# Mutating a nanobody against the sulfurtransferase TusA

The target, sulfurtransferase TusA: MKKIFEKKRNILDLRGLYCPDVVSSLRKTMRNIKNGDIILVISDDISIKQDIQYFCNFMGHNILDYHDKYIPFRYLLKRGSSTIT

The starting nanobody (VHH), numbered sequentially along its chain: QVQLVETGGGSVQAGDSLTLSCAASERIENLPYIGWYRQVPGKEREPVAALFIRSGGTNYADSVEGRFTISRDNAKNTMYLRMSSLKPEDTAVYYCAAVVPLRGGRLKQYWGQGTQVTVSS

A model of the two together, with the target as the first chain:
């Protein structure tokens, strides 16, 4: 059912925060979910897309999808293993 | 085109401190991120700590949080990993790693040669 994603089991809402360390928030959230789990990140700040990309590259997570044309910006991430090839 | 050279590895006792250094051929301030991975023989490399340059954020593996600190010195163009309260499980080859953006938004990963850290009980 398409609404499984909309039920939003794991959400990190960064809207309205002055967040000096988006990476720290991502790290804490990813620690609390299992490999393969999906999380929705929500933001009003377009600049966090690069932070998400770099964090996911370092940790081995996947960016499944994103919507960054209008506020709120949304990023769908999948927790991955820490495997580096 | 990024050359990374690790130094500072060695053999220490459990509870000791050790600081690793990583000298880079590119200006660290121009990299997306720079950090440390480690590898135990027979296992895959795992992330240890990273410094995300644009945001100024840091990230640490759960097993080292509170014990390891990543930092940099822009004047020396060097990244550091200060490791305290070392445990035998921290024994590994430690690699400095950085990425460079490529065309199309892809990232190319660069690695140093690795430096051995051995922690005896």
């Amino acid at each position: 059912m398409k609404k499984i994603f909309e039920k939003k089991r794991n959400i990190l809402d960064l809207r309205g925060l002055y967040c000096p360390d988006v990476v720290s928030s991502l790290r804490k959230t990813m620690r609390n979910i299992k490999n393969g789990d999906i999380i929705l990140v929500i933001s009003d700040d377009i600049s966090i897309k690069q932070d998400i990309q770099y964090f996911c590259n370092f940790m081995g997570h996947n960016i499944l999808d994103y919507h960054d044309k209008y506020i709120p910006f949304r990023y769908l991430l999948k927790r991955g293993s820490s495997t580096i090839t | 085109q990024v050359q990374l050279v690790e130094t500072g590895g060695g053999s220490v006792q459990a509870g000791d401190s050790l600081t690793l250094s990583c000298a880079a051929s590119e200006r660290i301030e121009n990299l997306p991120y720079i950090g440390w991975y480690r590898q135990v023989p027979g296992k895959e490399r795992e992330p240890v700590a990273a410094l995300f340059i644009r945001s100024g954020g840091t990230n640490y593996a759960d097993s080292v949080e509170g014990r390891f600190t990543i930092s940099r010195d822009n004047a020396k163009n060097t990244m550091y990993l200060r490791m305290s309260s070392l445990k035998p499980e921290d024994t590994a080859v430690y690699y400095c790693a950085a990425v460079v953006p490529l065309r199309g938004g892809r990232l190319k990963q660069y690695w140093g040669q690795g430096t051995q850290v051995t922690v005896s009980s």

All structures here are predicted, and every verdict on binding is computed from them rather than measured.

## 1. What does methionine do at binder position 52?

Phe52Met is predicted to be deleterious. In the parent, the best design so far, this CDR2 ring rests against the target's Val23, Tyr54, Phe55 and Phe58. With methionine, the complex has no reliable pose. A flexible chain probably covers this aromatic patch less well than a flat ring, so Phe52 stays.

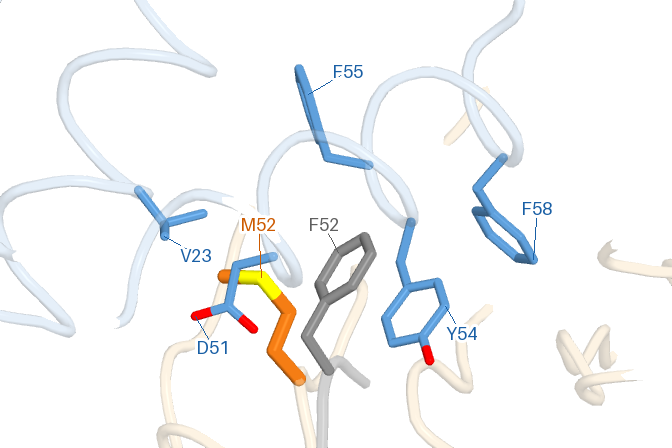
Phe52Met, with the old side chain in gray, the new one in orange and target residues Val23, Asp51, Tyr54, Phe55 and Phe58 in blue. Only one of the repeated predictions is pictured each time, with dashes for its possible hydrogen bonds; some don't hold up in repeat predictions, and the text doesn't count them.

## 2. How does arginine fare at position 59?

With Asn59Arg, the modelled interaction gets weaker. The parent's CDR2 asparagine lies against the target's Arg27, while the mutant cannot be placed with confidence. Repulsion between neighbouring positive charges is a plausible cause, and the mutation is dropped.

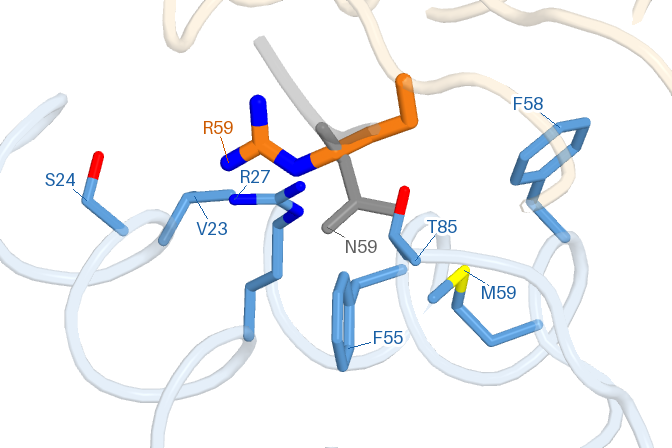
Asn59Arg near target residues Val23, Arg27, Phe55, Phe58 and Met59.

## 3. And tryptophan in the same place?

Asn59Trp is predicted to be neutral. The large ring keeps the contact with the target's Arg27 and also reaches its Phe55, Phe58 and Met59. Meanwhile, the binder's Tyr33 stops packing against the target's Asn57. The gain and loss may offset each other, and the parent is unchanged.

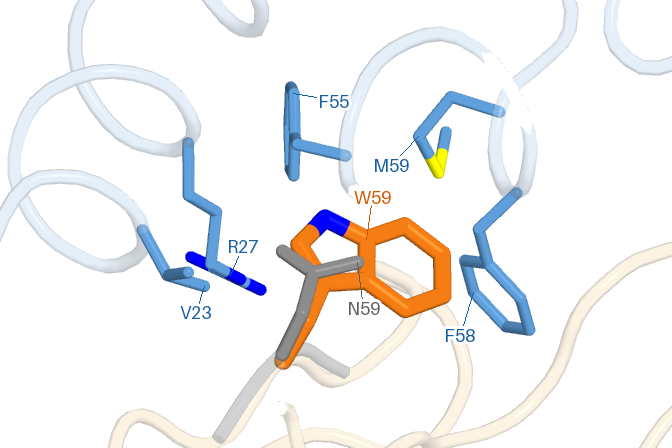
Asn59Trp among target residues Val23, Arg27, Phe55, Phe58 and Met59.

## 4. What happens when Tyr33 becomes lysine?

Predicted affinity decreases with Tyr33Lys. This CDR1 tyrosine packs against the target's Tyr54, Asn57 and Phe58 and hydrogen-bonds to Asn57. The lysine variant yields no trustworthy pose. Lysine can donate hydrogen bonds, but it has no ring to lay against the aromatic neighbours, which may be why it falls short. Tyr33 is retained.

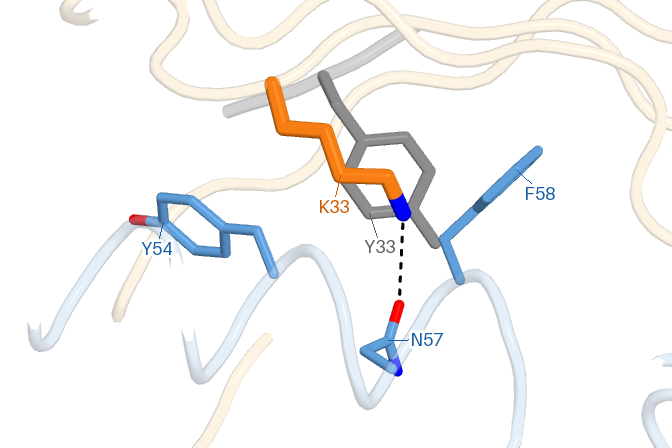
Tyr33Lys beside target residues Tyr54, Asn57 and Phe58.

## 5. What does arginine do at position 109?

Gln109Arg is predicted to be beneficial. The CDR3 glutamine only grazes the target's Asn57, whereas arginine hydrogen-bonds to both the side chain and the backbone of that residue. Its longer reach and its donor-rich guanidinium group seem to turn a marginal contact into a well-defined one. This design becomes the parent.

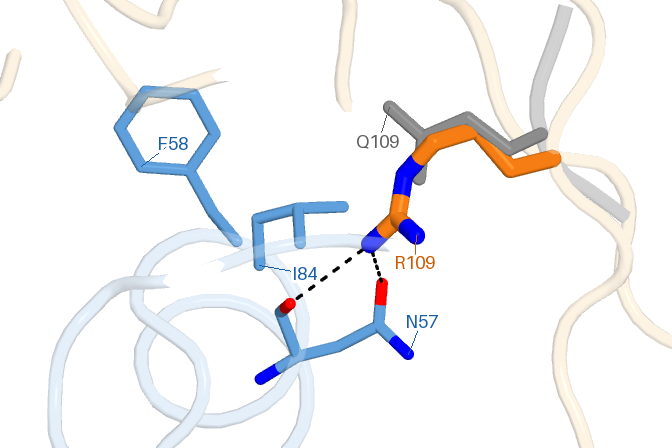
Gln109Arg with target residues Asn57, Phe58 and Ile84.

## 6. How does serine compare with tyrosine at position 33?

Tyr33Ser lowers predicted affinity. Serine still touches the target's Tyr54, but the packing against Asn57 and Phe58 and the hydrogen bond to Asn57 all disappear. Elsewhere, the binder's Arg54 meets the target's Ser47, and the binder's Val99 meets the target's Tyr54, apparently without making up the loss. A hydroxyl on so short a side chain seems unable to reach the tyrosine's partners, so the parent stands.

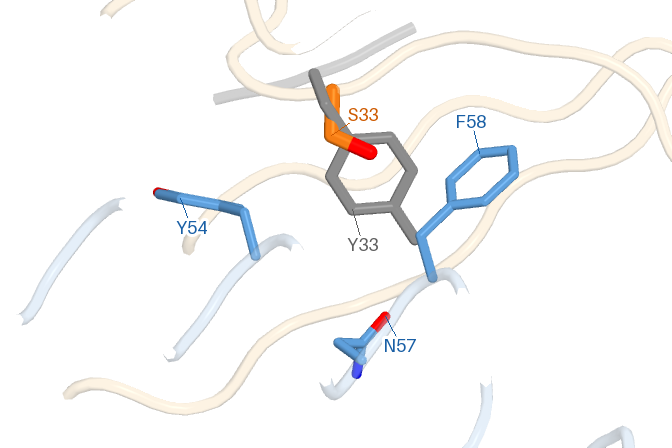
Tyr33Ser next to target residues Tyr54, Asn57 and Phe58.

## 7. What comes of putting leucine at position 50?

The modelled interaction is weaker with Ala50Leu. The CDR2 alanine touches the target's Phe58, and leucine reaches Phe55 as well. However, the binder's Phe52 loses both of those rings and picks up the target's Asp51.

New polar links to the target's Arg27 also appear: a hydrogen bond from the backbone of binder Tyr60 and a salt bridge from binder Asp62. Leucine may be crowding Phe52 off its patch at a cost these links do not repay. Alanine stays.

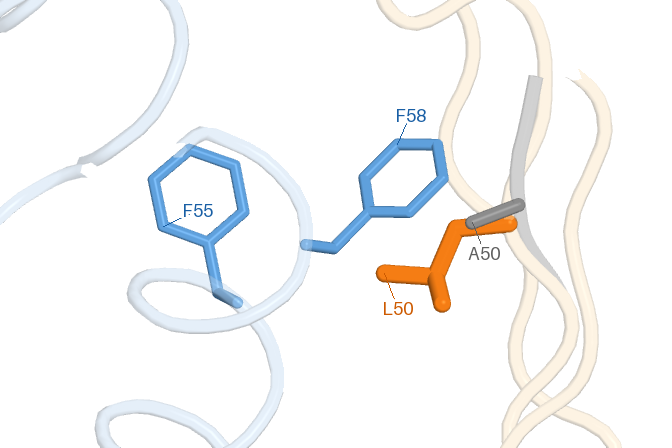
Ala50Leu against target residues Phe55 and Phe58.

## 8. What about arginine at position 33?

Tyr33Arg is predicted to be strongly deleterious. Tyrosine fits against the target's Tyr54, Asn57 and Phe58, but with arginine no convincing complex emerges. Although the guanidinium group is flat and can hydrogen-bond, it is charged and sits on a flexible stalk, which probably suits this largely aromatic site poorly. The mutation is discarded.

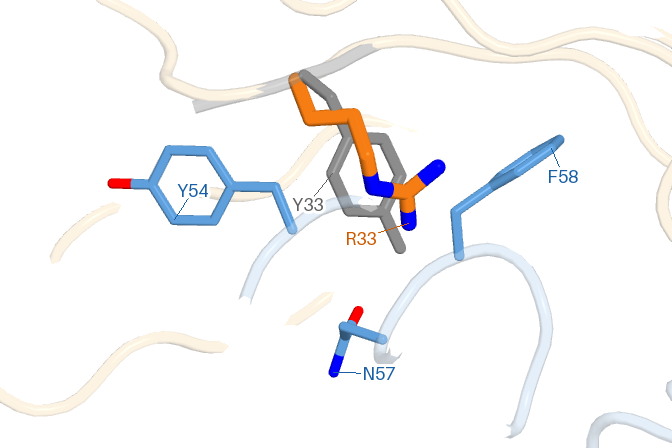
Tyr33Arg, laid onto the parent's pose, with target residues Tyr54, Asn57 and Phe58.

## 9. Does it matter whether binder position 54 is arginine or lysine?

Arg54Lys leaves predicted affinity about the same. In the current parent, this CDR2 arginine only brushes the target's Gln50, and lysine does likewise. Exchanging one long, positive side chain for another presumably matters little at so loose a contact. The parent keeps arginine.

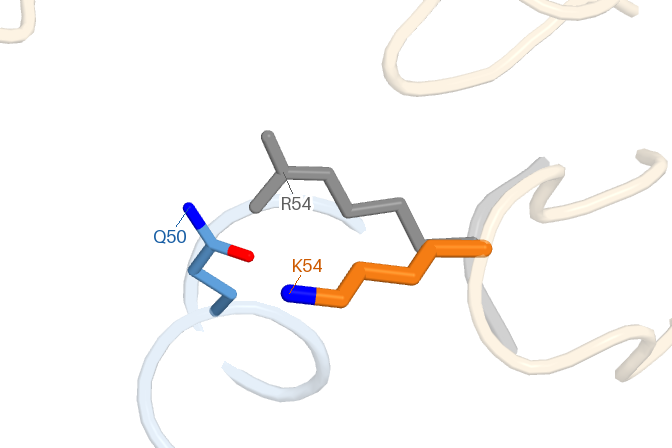
Arg54Lys near target residue Gln50.

## 10. What does a methyl group do at binder position 57?

Predicted affinity increases with Gly57Ala. The CDR2 glycine has no consistent contact with the target, while alanine's methyl group settles against Val23. The binder's Tyr33 also gains a hydrogen bond to the backbone of the target's Phe58. The small nonpolar addition appears to fill unused space and may steady the loop. It is carried forward alongside Gln109Arg.

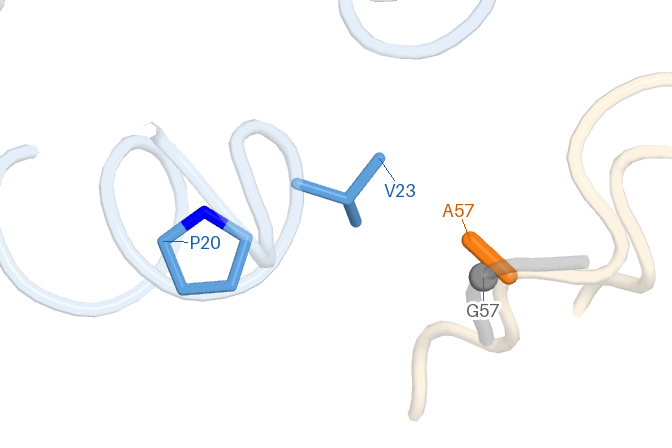
Gly57Ala with target residues Pro20 and Val23.

## 11. How does tyrosine fare at position 109?

With Arg109Tyr, the modelled interaction gets much weaker. The parent's arginine hydrogen-bonds to the side chain and backbone of the target's Asn57, and in this design it also leans on Ile84. The tyrosine variant has no dependable pose. A rigid ring with a single hydroxyl probably cannot reproduce that arrangement, so Arg109 remains.

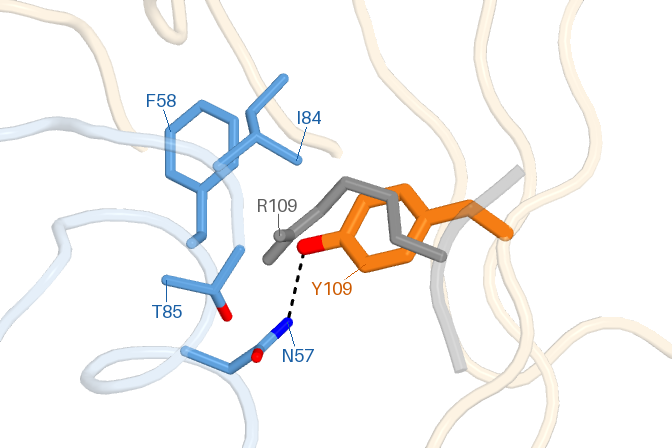
Arg109Tyr beside target residues Asn57, Phe58, Ile84 and Thr85.

## 12. What does a negative charge do at position 33?

Tyr33Glu sharply reduces predicted affinity. The parent's tyrosine packs against the target's Tyr54, Asn57 and Phe58, and hydrogen-bonds to Asn57 and the Phe58 backbone. With glutamate, the placement of the binder becomes uncertain.

Positive, negative and small polar replacements have now all fared worse. This suggests that the site depends on tyrosine's combination of ring and hydroxyl, and the parent keeps it.

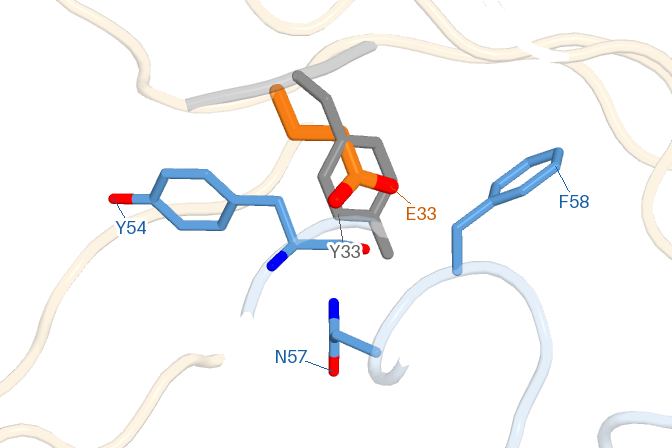
Tyr33Glu alongside target residues Tyr54, Asn57 and Phe58.

## 13. How does arginine at position 59 behave in the current parent?

Predicted affinity is far lower with Asn59Arg. The binder's asparagine now lies against the target's Val23 and Phe55, and once again the arginine variant gives no credible pose. A long, positive side chain seems ill suited to a nonpolar patch bordered by the target's Arg27. The mutation is rejected here too.

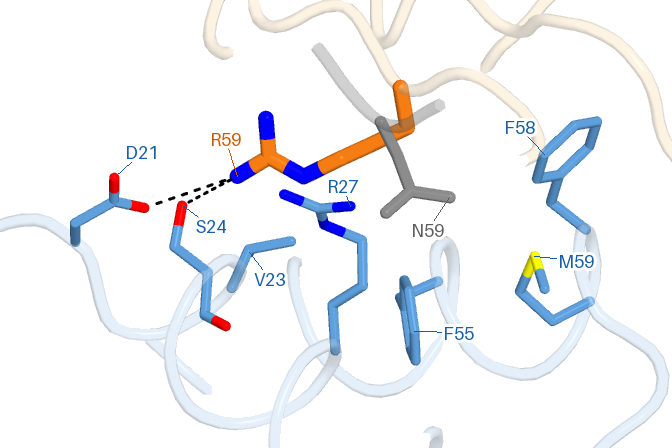
Asn59Arg with nearby target residues including Val23, Arg27, Phe55, Phe58 and Met59.

## 14. And phenylalanine at position 59?

Asn59Phe is predicted to be deleterious. Where asparagine touches the target's Val23 and Phe55, the ring meets its Arg27, Phe55, Phe58 and Met59 but leaves Val23. The binder's Tyr33 also loses its hydrogen bond to the target's Phe58 backbone.

These losses may contribute, but tryptophan touches the same residues in an earlier parent and is neutral, so the contacts do not fully explain the result. Asparagine stays.

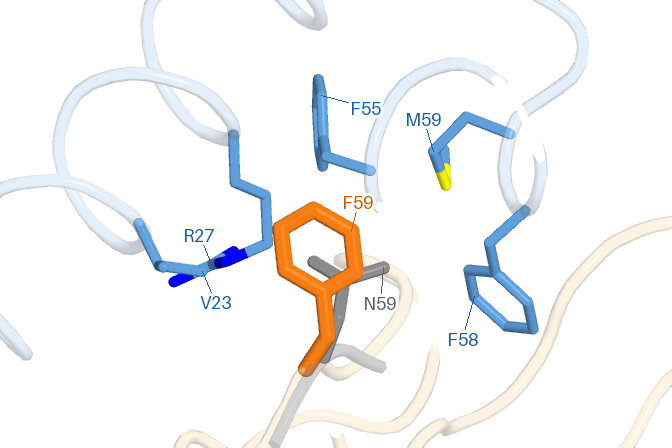
Asn59Phe amid target residues Val23, Arg27, Phe55, Phe58 and Met59.

## 15. What about leucine there?

Asn59Leu makes no clear difference to the modelled interaction. Leucine keeps the contacts with the target's Val23 and Phe55 and adds its Arg27, Phe58 and Met59. The binder's Arg54 forms a salt bridge with the target's Asp51, but binder Tyr33 again loses its hydrogen bond to the Phe58 backbone.

Each of the nonpolar residues tried here widens the contact while costing Tyr33 an interaction, which may be why none comes out ahead. The parent is unchanged.

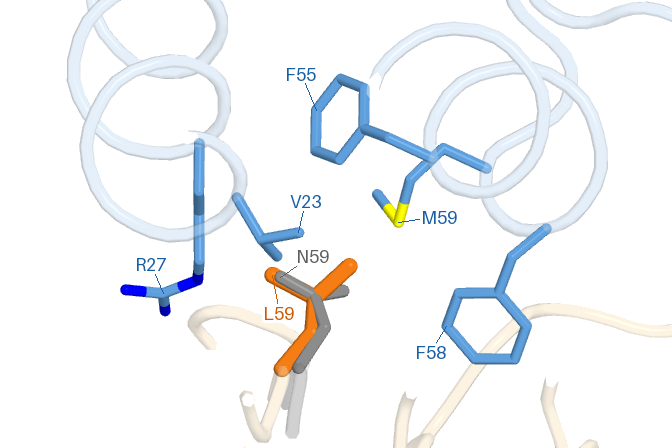
Asn59Leu surrounded by target residues Val23, Arg27, Phe55, Phe58 and Met59.

## 16. What happens with threonine at position 109?

Arg109Thr causes a large drop in predicted affinity. Arginine reaches the target's Asn57 and Ile84, whereas the threonine variant cannot be positioned reliably. Threonine is polar but probably too short to span the gap. Together with the glutamine and tyrosine results, this points to a need for both reach and a versatile hydrogen-bond donor. Arginine is kept.

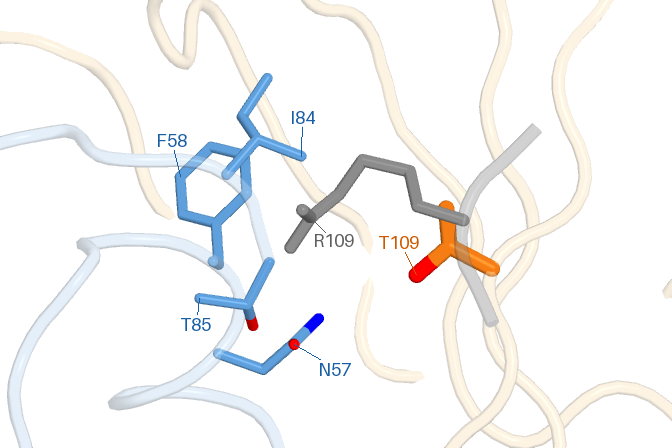
Arg109Thr near target residues Asn57, Phe58, Ile84 and Thr85.

## 17. What follows when Pro32 becomes glycine?

The modelled interaction gets stronger with Pro32Gly. The CDR1 proline packs against the target's Tyr54, and glycine hardly touches it, so the benefit seems to arise elsewhere. In CDR2, Ser55 gains a hydrogen bond to the target's Asp51, and Asn59 reaches the target's Phe58. The binder's Phe52 trades its contact with Phe58 for one with Asp51.

Replacing rigid proline with flexible glycine may let the neighbouring loops settle more favorably. This design becomes the parent.

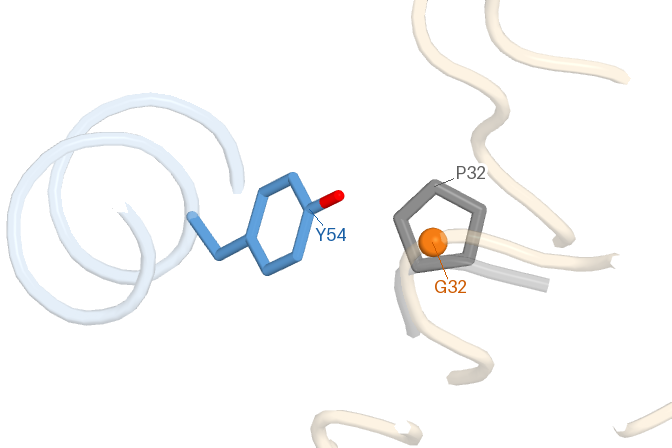
Pro32Gly beside target residue Tyr54.

## 18. How does valine compare with phenylalanine at position 52?

Predicted affinity is lower with Phe52Val. The parent's ring spans the target's Val23, Asp51, Tyr54 and Phe55, while valine reaches only Tyr54. As with methionine, being nonpolar seems insufficient without the breadth of a ring. Phe52 is retained.

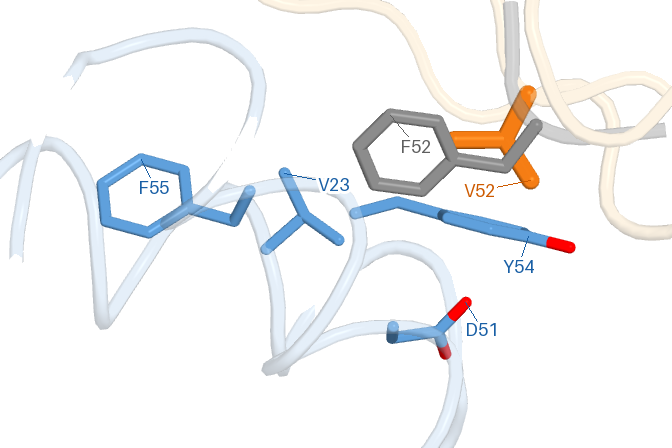
Phe52Val with target residues Val23, Asp51, Tyr54 and Phe55.

## Which design comes out best?

The best design is Pro32Gly+Gly57Ala+Gln109Arg, with mutations from steps 17, 10 and 5. Its predicted affinity is far higher than that of the starting nanobody, and its interface is modelled with confidence.

Its sequence: QVQLVETGGGSVQAGDSLTLSCAASERIENLGYIGWYRQVPGKEREPVAALFIRSGATNYADSVEGRFTISRDNAKNTMYLRMSSLKPEDTAVYYCAAVVPLRGGRLKRYWGQGTQVTVSS

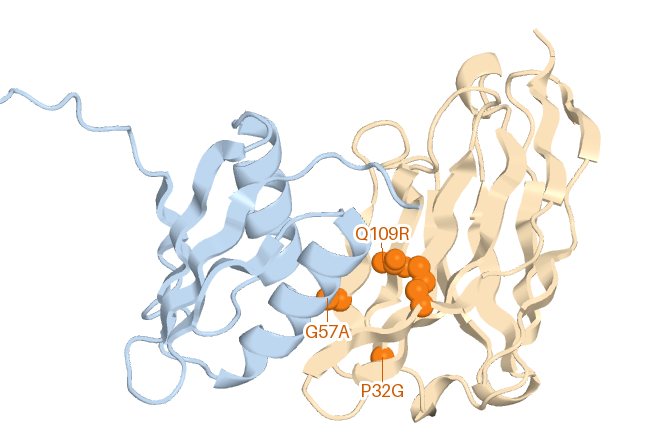
The whole final complex, with the target in pale blue, the binder in pale orange and the side chains that differ from the start as orange spheres.

## What does TusA want from a binder?

The predictions favor covering the helical surface formed by the target's Val23, Tyr54, Phe55 and Phe58, while hydrogen-bonding to its Asn57. On the binder, this calls for tyrosine at 33, a broad ring such as phenylalanine at 52, and arginine at 109. Small residues do well around them: alanine at 50 and 57, and glycine at 32. Asparagine suffices at 59, where it hydrogen-bonds to the target's Arg27 in the final model, and lysine serves about as well as arginine at 54.

Other modelled contacts come from positions that are never mutated here, so their importance is untested. In the binder's framework, Tyr37 and Pro47 flank the target's Phe58, Trp111 rests on its Ile84, and Asp62 and Glu65 form salt bridges with its Arg31 and Arg27, respectively. In CDR3, Leu107 lies against the target's Tyr54 and Asn57.

The predictions argue against charged or small polar residues at binder position 33, methionine or valine at 52, leucine at 50, arginine or phenylalanine at 59, and tyrosine or threonine at 109. They favor additions that leave the existing aromatic packing and hydrogen bonds in place, since touching more of the target does not by itself raise predicted affinity.